Mutating a nanobody against a DUF3024 domain protein

The target is a DUF3024 domain-containing protein from the Terrabacteria group: MAAVRDLDLARIRAYCAQRLPAQHRGEARVEATVRGRSVTIFDCRPPWQANLTEWSRVPVAQLRFDLVEERWTLYWADRNSRWHLYDDIEPGTVTELLAEIDRDPINIFWG

The starting nanobody, numbered sequentially along the chain: EVQLVESGGGLVQAGGFLRLSCELRGSTFSTSSMAWFRQAPGKEREFVAGMGKIPRYAEFVKGRFTISRDNAKSTVYLQMSSLKPEDTAIYFCARGVLAKYIDEPSLMDYWGRGTQVTVSS

In silico complex, binder last:
Amino acid sequence: MAAVRDLDLARIRAYCAQRLPAQHRGEARVEATVRGRSVTIFDCRPPWQANLTEWSRVPVAQLRFDLVEERWTLYWADRNSRWHLYDDIEPGTVTELLAEIDRDPINIFWG
Amino acid sequence: EVQLVESGGGLVQAGGFLRLSCELRGSTFSTSSMAWFRQAPGKEREFVAGMGKIPRYAEFVKGRFTISRDNAKSTVYLQMSSLKPEDTAIYFCARGVLAKYIDEPSLMDYWGRGTQVTVSS
């Protein structure tokens, strides 16, 4: 199966990096994780209690590459971490979908 | 160490107003989602208002309270007006992970110690 293109992944990771400037990285991170043809964006926070050792990772958005249409489709996470199609935008380029995530017109990604 | 420091509570007559403040120390305020919750004796803690970029309010607020933030002072405010005896509670400031979950107490990573608001008839 085709892997996620390097340029598309680089664009997603660049968005994550600019979402939270470097001086704040000790306090919060926005990260992208690749699995197959899916890229998931997480909001990550450091452990806030002494008995916690791992950063929290809260799903924000997921971009899925459709091999047949050769376009990216956008998904949002509900409170039970289930993914739902974001149908306010048509499938398209990574750049178009990242702009929609950032704009967040219905407050469903960042809020 | 991250701390949330509430102030501005007190005793007020029904119909009166108060302004609560909460300062975030030890973390970056401008990227934080901030919320107010309250707890009356014998009741569960309930969402009052929260703010990332956009304010959100519990239904019982009905326009009586306004949440705002001042990033320069690392402070979130709750302006309370038309206060009723049923608004009597300890008011807690909280910092959330994402603004879309601002009304979920289980997703708040830091809590203040609370400030008492008492509304007399």

All complexes here are modeled, so both structures and binding outcomes are predictions rather than measurements.

With V97P, in CDR3, computed binding goes down. The binder's Val97 rests against target Val58 and hydrogen-bonds to target Arg45 through its backbone. The variant cannot be placed reliably, perhaps because proline restricts the loop's shape. The starting design remains the running best.

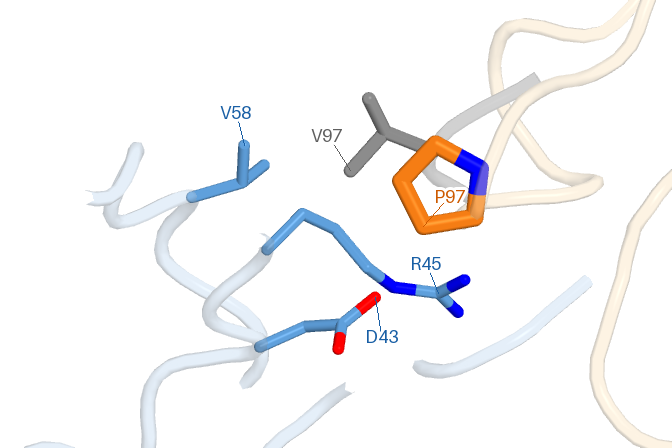
V97P laid onto the earlier pose near target Asp43, Arg45 and Val58, with the old side chain gray, the new one orange and target residues blue. These views use one predicted model apiece and draw its polar contacts as dashes; some don't hold up in repeat predictions, and the text doesn't count them.

Y101T, also in CDR3, sends computed binding down and is dropped. Tyr101 lies against the target's Val58 and Arg79 and hydrogen-bonds to the backbone of Asp78. Threonine is probably too short to do both jobs, though its placement is uncertain.

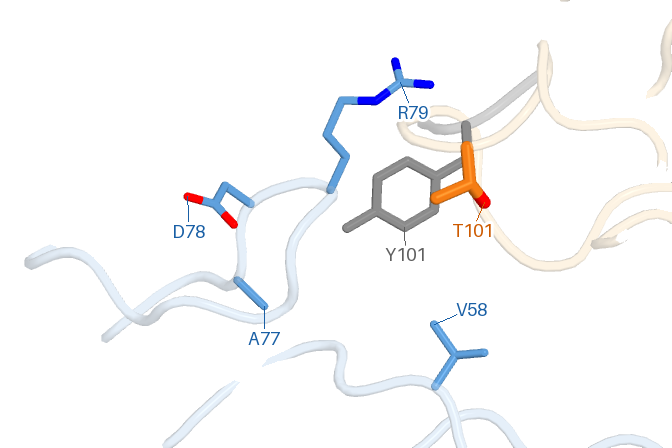
Y101T with target Val58, Asp78 and Arg79.

For T31W, in CDR1, computed binding goes up. Thr31 only grazes target Leu20, whereas tryptophan reaches Leu20, His24, Glu27 and Ala28. The broad indole ring likely buries surface that threonine leaves exposed. This variant becomes the running best.

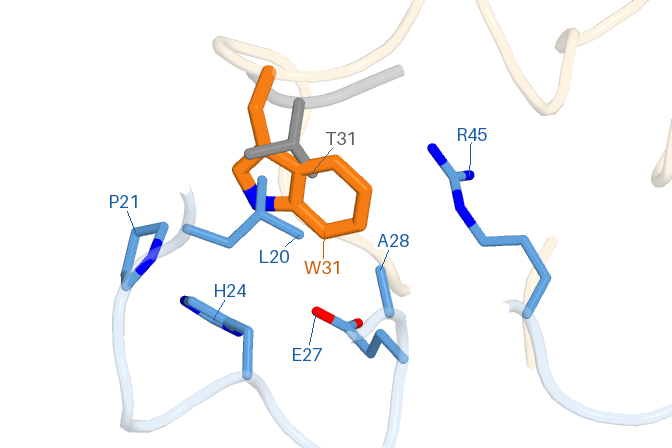
T31W with target Leu20, His24, Glu27 and Ala28.

Computed binding goes down sharply with the CDR3 pair G96W/E104Q, which is discarded. Gly96 sits at the edge of target Arg45, and Glu104 forms a salt bridge with target Arg79. Crowding by tryptophan or the lost charge could be responsible, but there is no dependable model to inspect.

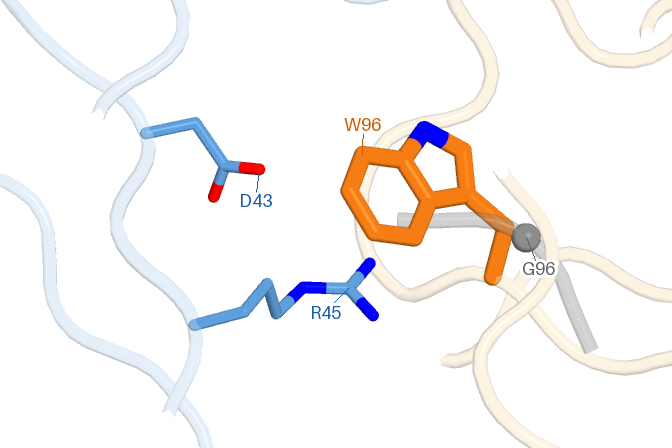
G96W with target Asp43 and Arg45.

A99F/D109P, both in CDR3, takes computed binding down and is not kept. Phe99 makes the same contacts as alanine, a backbone hydrogen bond with target Trp110 and contact with Gly111. Pro109 touches target Pro46, but gives up the aspartate's salt bridge to Arg45 and its contact with Trp48. The binder's Val97 also leaves Trp48. The visible losses point toward the proline, although neither mutation is tested alone.

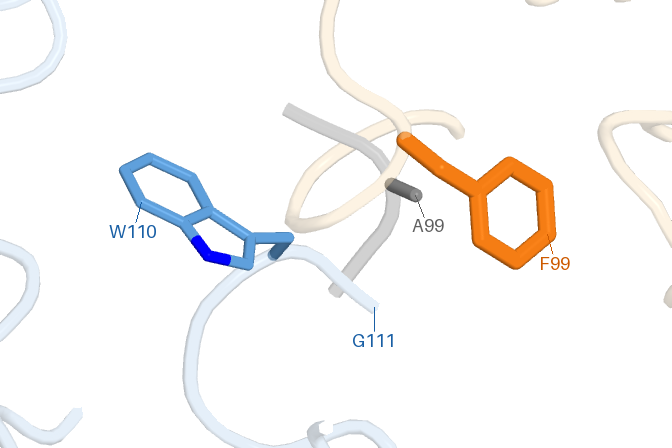
A99F with target Trp110 and Gly111.

Under G96Y/Y101I, computed binding goes far down, and no trustworthy pose emerges. The pair adds bulk beside target Arg45 and removes the ring and hydroxyl that meet Val58, Arg79 and Asp78. Either could do harm, and neither is carried forward.

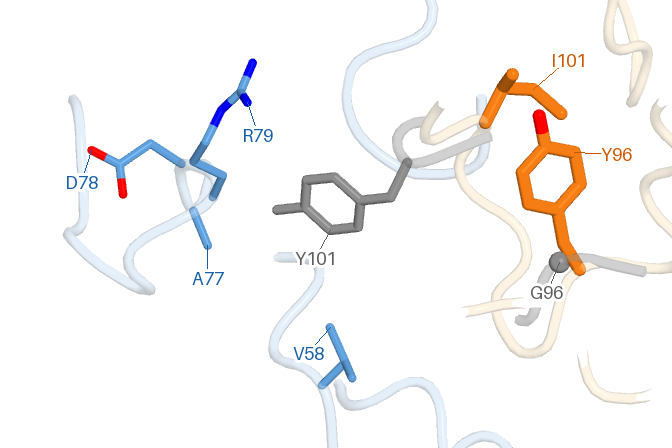
G96Y/Y101I with target Val58, Asp78 and Arg79.

K100R, in CDR3, brings computed binding down. Lys100 hydrogen-bonds to the target backbone at Ala77 and Ile108, leans on Phe109, and pairs its own backbone with Trp110. Arginine keeps the Ile108 bond and finds new ones to Pro59 and Arg79, but loses the rest. Since the charge is unchanged, the wider guanidinium group may simply fit less well. Lysine stays.

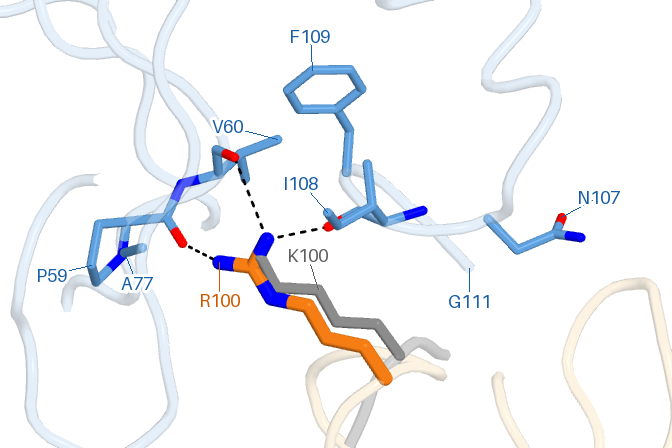
K100R with target Pro59, Ala77, Ile108 and Phe109.

With V97E, computed binding goes down steeply, so valine is retained. In the running best, Val97 nestles against target Arg45 and Trp48. Glutamate might seem a natural partner for the arginine, but the complex becomes uncertain, possibly because a carboxylate is costly to bury near target Asp43.

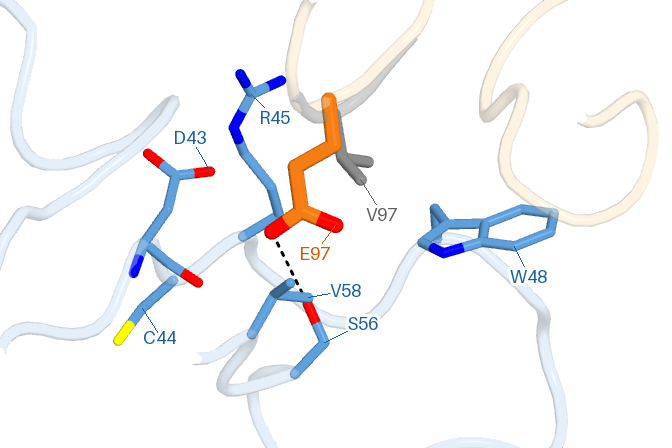
V97E with target Asp43, Arg45 and Trp48.

The CDR3 pair L98I/D103W drives computed binding far down and is set aside. Leu98 fits among the target's Asp43, Val60 and Trp110, while Asp103 forms a salt bridge with Arg79. Isoleucine branches closer to the backbone and tryptophan has no charge, but their effects cannot be separated, and the variant has no reliable placement.

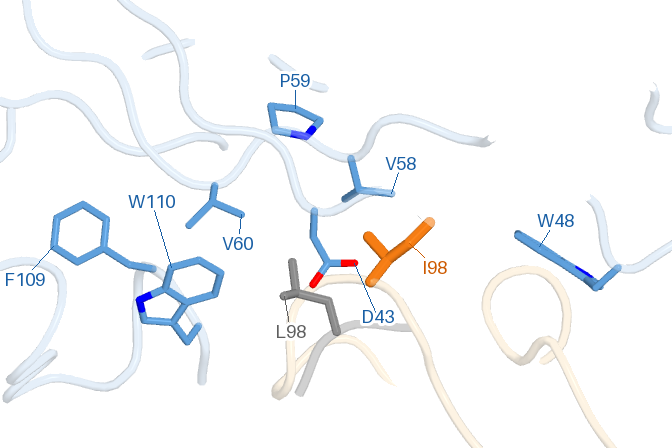
L98I laid onto the earlier pose near target Asp43, Val60 and Trp110.

Computed binding also goes down heavily for Y101D/M108K, another CDR3 pair, leaving the running best unchanged. Met108 only brushes target Trp48, so the more obvious loss is the tyrosine ring against Val58 and Arg79. That is a guess, as the pose is unresolved and the added lysine could matter too.

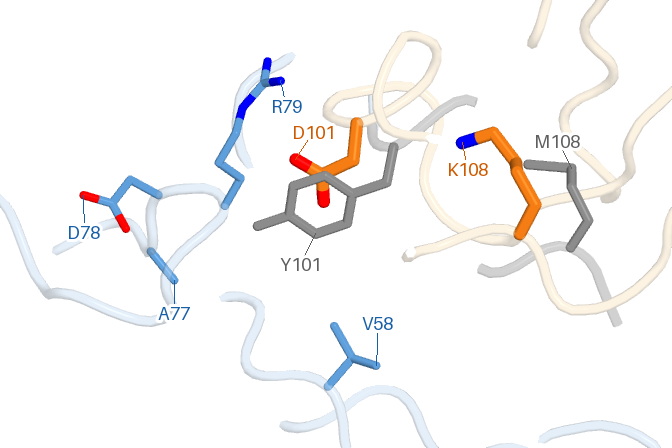
Y101D/M108K with target Val58, Asp78 and Arg79.

Y101Q alone sends computed binding far down and is dropped. Glutamine only skims target Val58 and Arg79 and lacks the bond to Asp78. The binder's Lys100 also loses its backbone pairing with target Trp110, suggesting that the tyrosine steadies its neighbors.

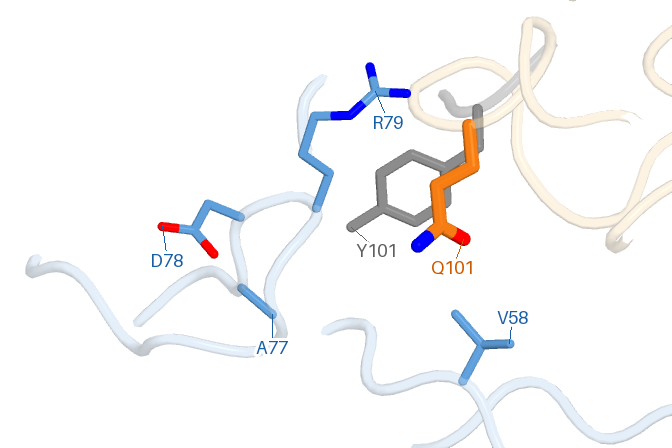
Y101Q with target Val58, Asp78 and Arg79.

For Y101I alone, computed binding goes down by a wide margin, and tyrosine stays. Isoleucine keeps contact with target Arg79 but not with Val58 or Asp78. The binder's Leu98 leaves target Asp43 and Trp110, and Ala99 loses its backbone bond to Trp110. Hydrophobicity by itself seems insufficient here.

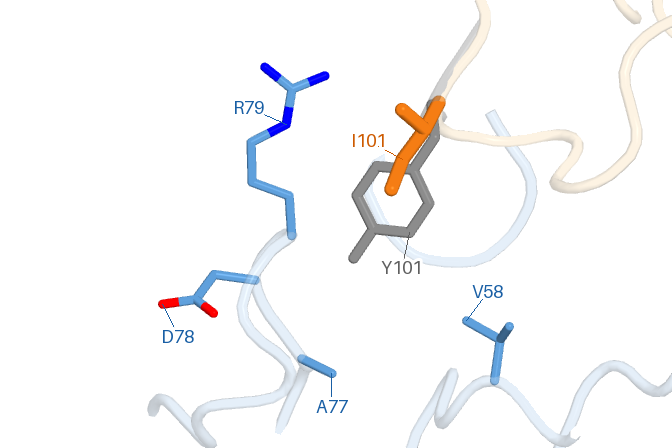
Y101I with target Val58, Asp78 and Arg79.

G96S/L98F makes computed binding go up and becomes the running best. Ser96 hydrogen-bonds to target Arg45, which glycine hardly reached. Phe98 keeps the leucine's contacts with target Asp43 and Trp110 and trades Val60 for Arg19, Leu20 and Val30. The nanobody also shifts: its Arg95 leaves the like-charged target Arg45 for a salt bridge with Glu27 and a hydrogen bond to His24, and its Lys53 bonds to target Asn107. The binder's Ser27 and Val97 each lose a hydrogen bond. Either mutation, or both, could be behind the gain.

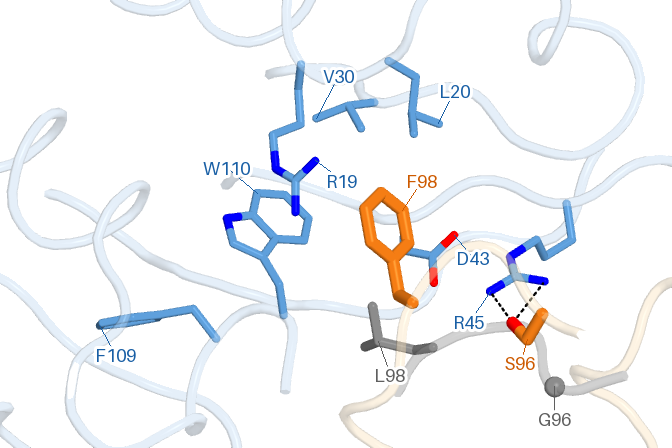
G96S/L98F with target Leu20, Val30, Asp43, Arg45 and Trp110.

With D103Q, computed binding goes down sharply and the pose becomes uncertain. Glutamine is polar but neutral, so it cannot replace the salt bridge to target Arg79. This single mutation suggests that the charge matters, and Asp103 is kept.

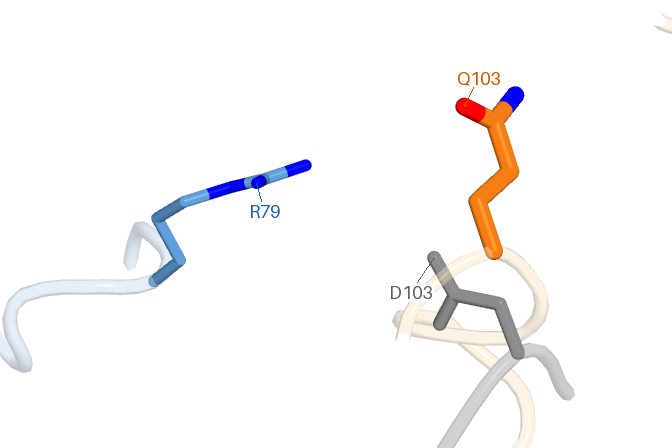
D103Q with target Arg79.

W31T/I54T, spanning CDR1 and CDR2, moves computed binding down and is not adopted. Trp31 now covers target Leu20, Pro21 and His24, and Ile54 rests on Asn107. The threonines only graze His24 and Asn107, respectively. Both sites lose contact, which fits the earlier benefit of tryptophan but leaves the share of Ile54 unknown.

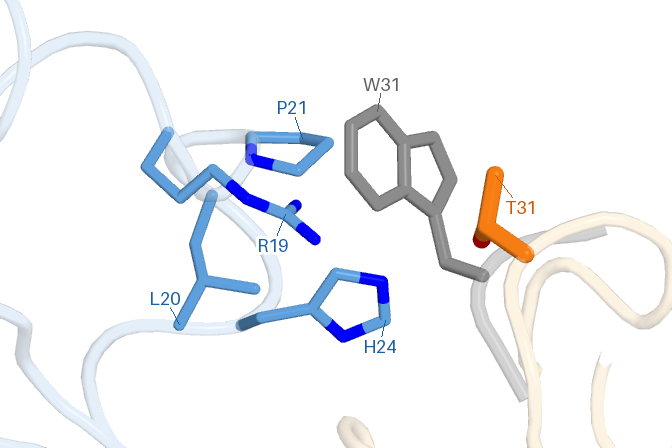
W31T with target Leu20, Pro21 and His24.

The reversion F98L, with Ser96 still present, takes computed binding far down. Leucine touches target Leu20, Ala28, Asp43 and Trp110 and gains a backbone bond to Arg45, but misses Arg19 and Val30. The binder's Arg95 loses target His24, and its Ala99 leaves Gly111. This isolates the value of Phe98 alongside Ser96, probably because the ring fills the site better, and it stays.

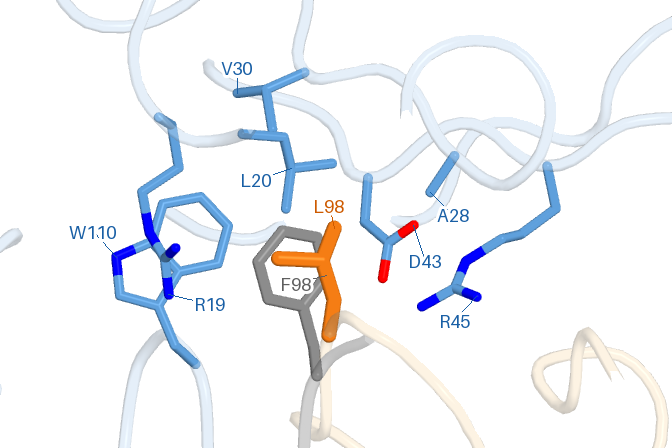
F98L with target Arg19, Leu20, Val30 and Trp110.

When Y101I is tried on this running best, computed binding again goes down steeply. Isoleucine holds no lasting contact where tyrosine met target Val58, Asp78 and Arg79. The nanobody moves, bringing its Val97 back to target Arg45 and Trp48 while its Arg95 and Lys53 lose their bonds to the target. Tyr101 appears to anchor this pose too, and is retained.

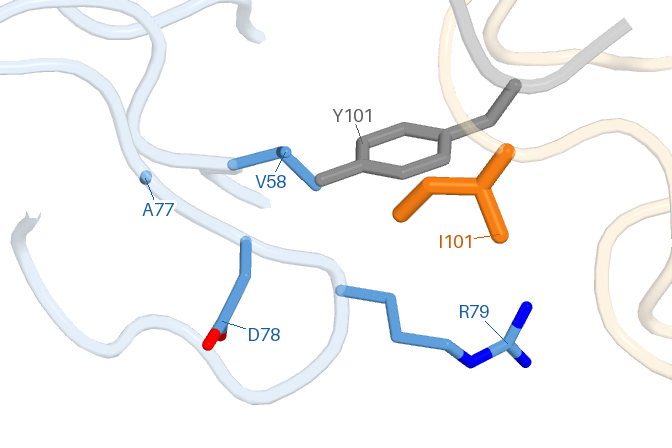
Y101I with target Val58, Asp78 and Arg79.

For D109R/Y110L, at the end of CDR3, computed binding goes up, and the variant becomes the running best. Since the shift that came with G96S/L98F, Asp109 has been next to the like-charged target Glu27. Arginine instead lies along target Arg45, Pro46 and Trp48, hydrogen-bonding to Ser56 and the Pro46 backbone. The binder's Leu110 gives up the tyrosine's hydrogen bond to Glu27 and makes no persistent contact. Elsewhere, Val97 and Phe98 gain contact with target Ala28, while Arg95 and Ala99 each lose a hydrogen bond. Relieved repulsion and the arginine's reach are plausible causes, but the two mutations are not separated.

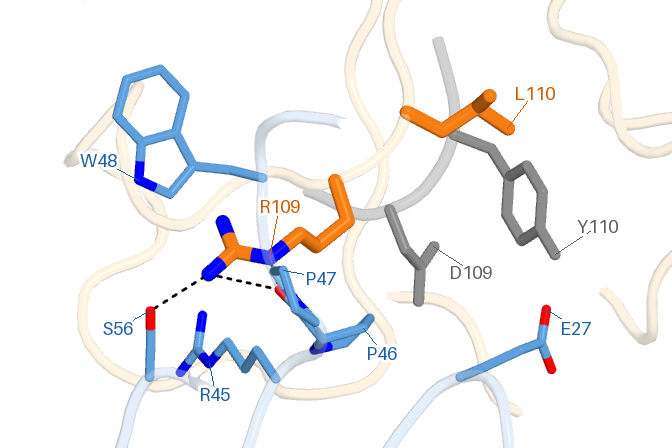
D109R/Y110L with target Glu27, Arg45, Pro46, Trp48 and Ser56.

The best design overall carries T31W/G96S/L98F/D109R/Y110L. Its computed binding is far above that of the start, and its interface is predicted with confidence: EVQLVESGGGLVQAGGFLRLSCELRGSTFSWSSMAWFRQAPGKEREFVAGMGKIPRYAEFVKGRFTISRDNAKSTVYLQMSSLKPEDTAIYFCARSVFAKYIDEPSLMRLWGRGTQVTVSS

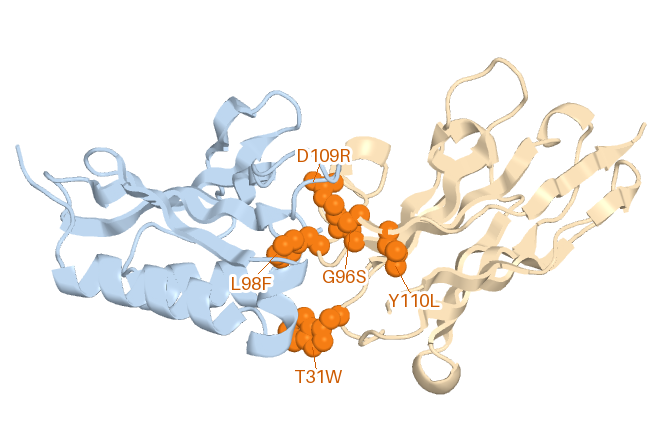
The final complex, with the target pale blue, the binder pale orange and the side chains that differ from the start as orange spheres.

The predictions favor a binder that brings three aromatic side chains to this target: Trp31 over target Leu20, Pro21 and His24; Phe98 among Leu20, Val30, Asp43 and Trp110; and Tyr101 against Val58 and Arg79, with hydrogen bonds to the backbone of Ala77 and Asp78. They also favor a negative charge at binder position 103 facing target Arg79, lysine at 100 beside the target's C-terminal backbone, and nonpolar valine at 97. Small, polar Ser96 and long, positive Arg109 suit the region around target Arg45, though each arrived with a second mutation.

By the same predictions, the things to avoid are nonaromatic replacements for Tyr101, proline or glutamate at 97, arginine at 100, a neutral residue at 103, and a return to leucine at 98. Bulky rings at 96 also look unpromising, although they were only tried in pairs.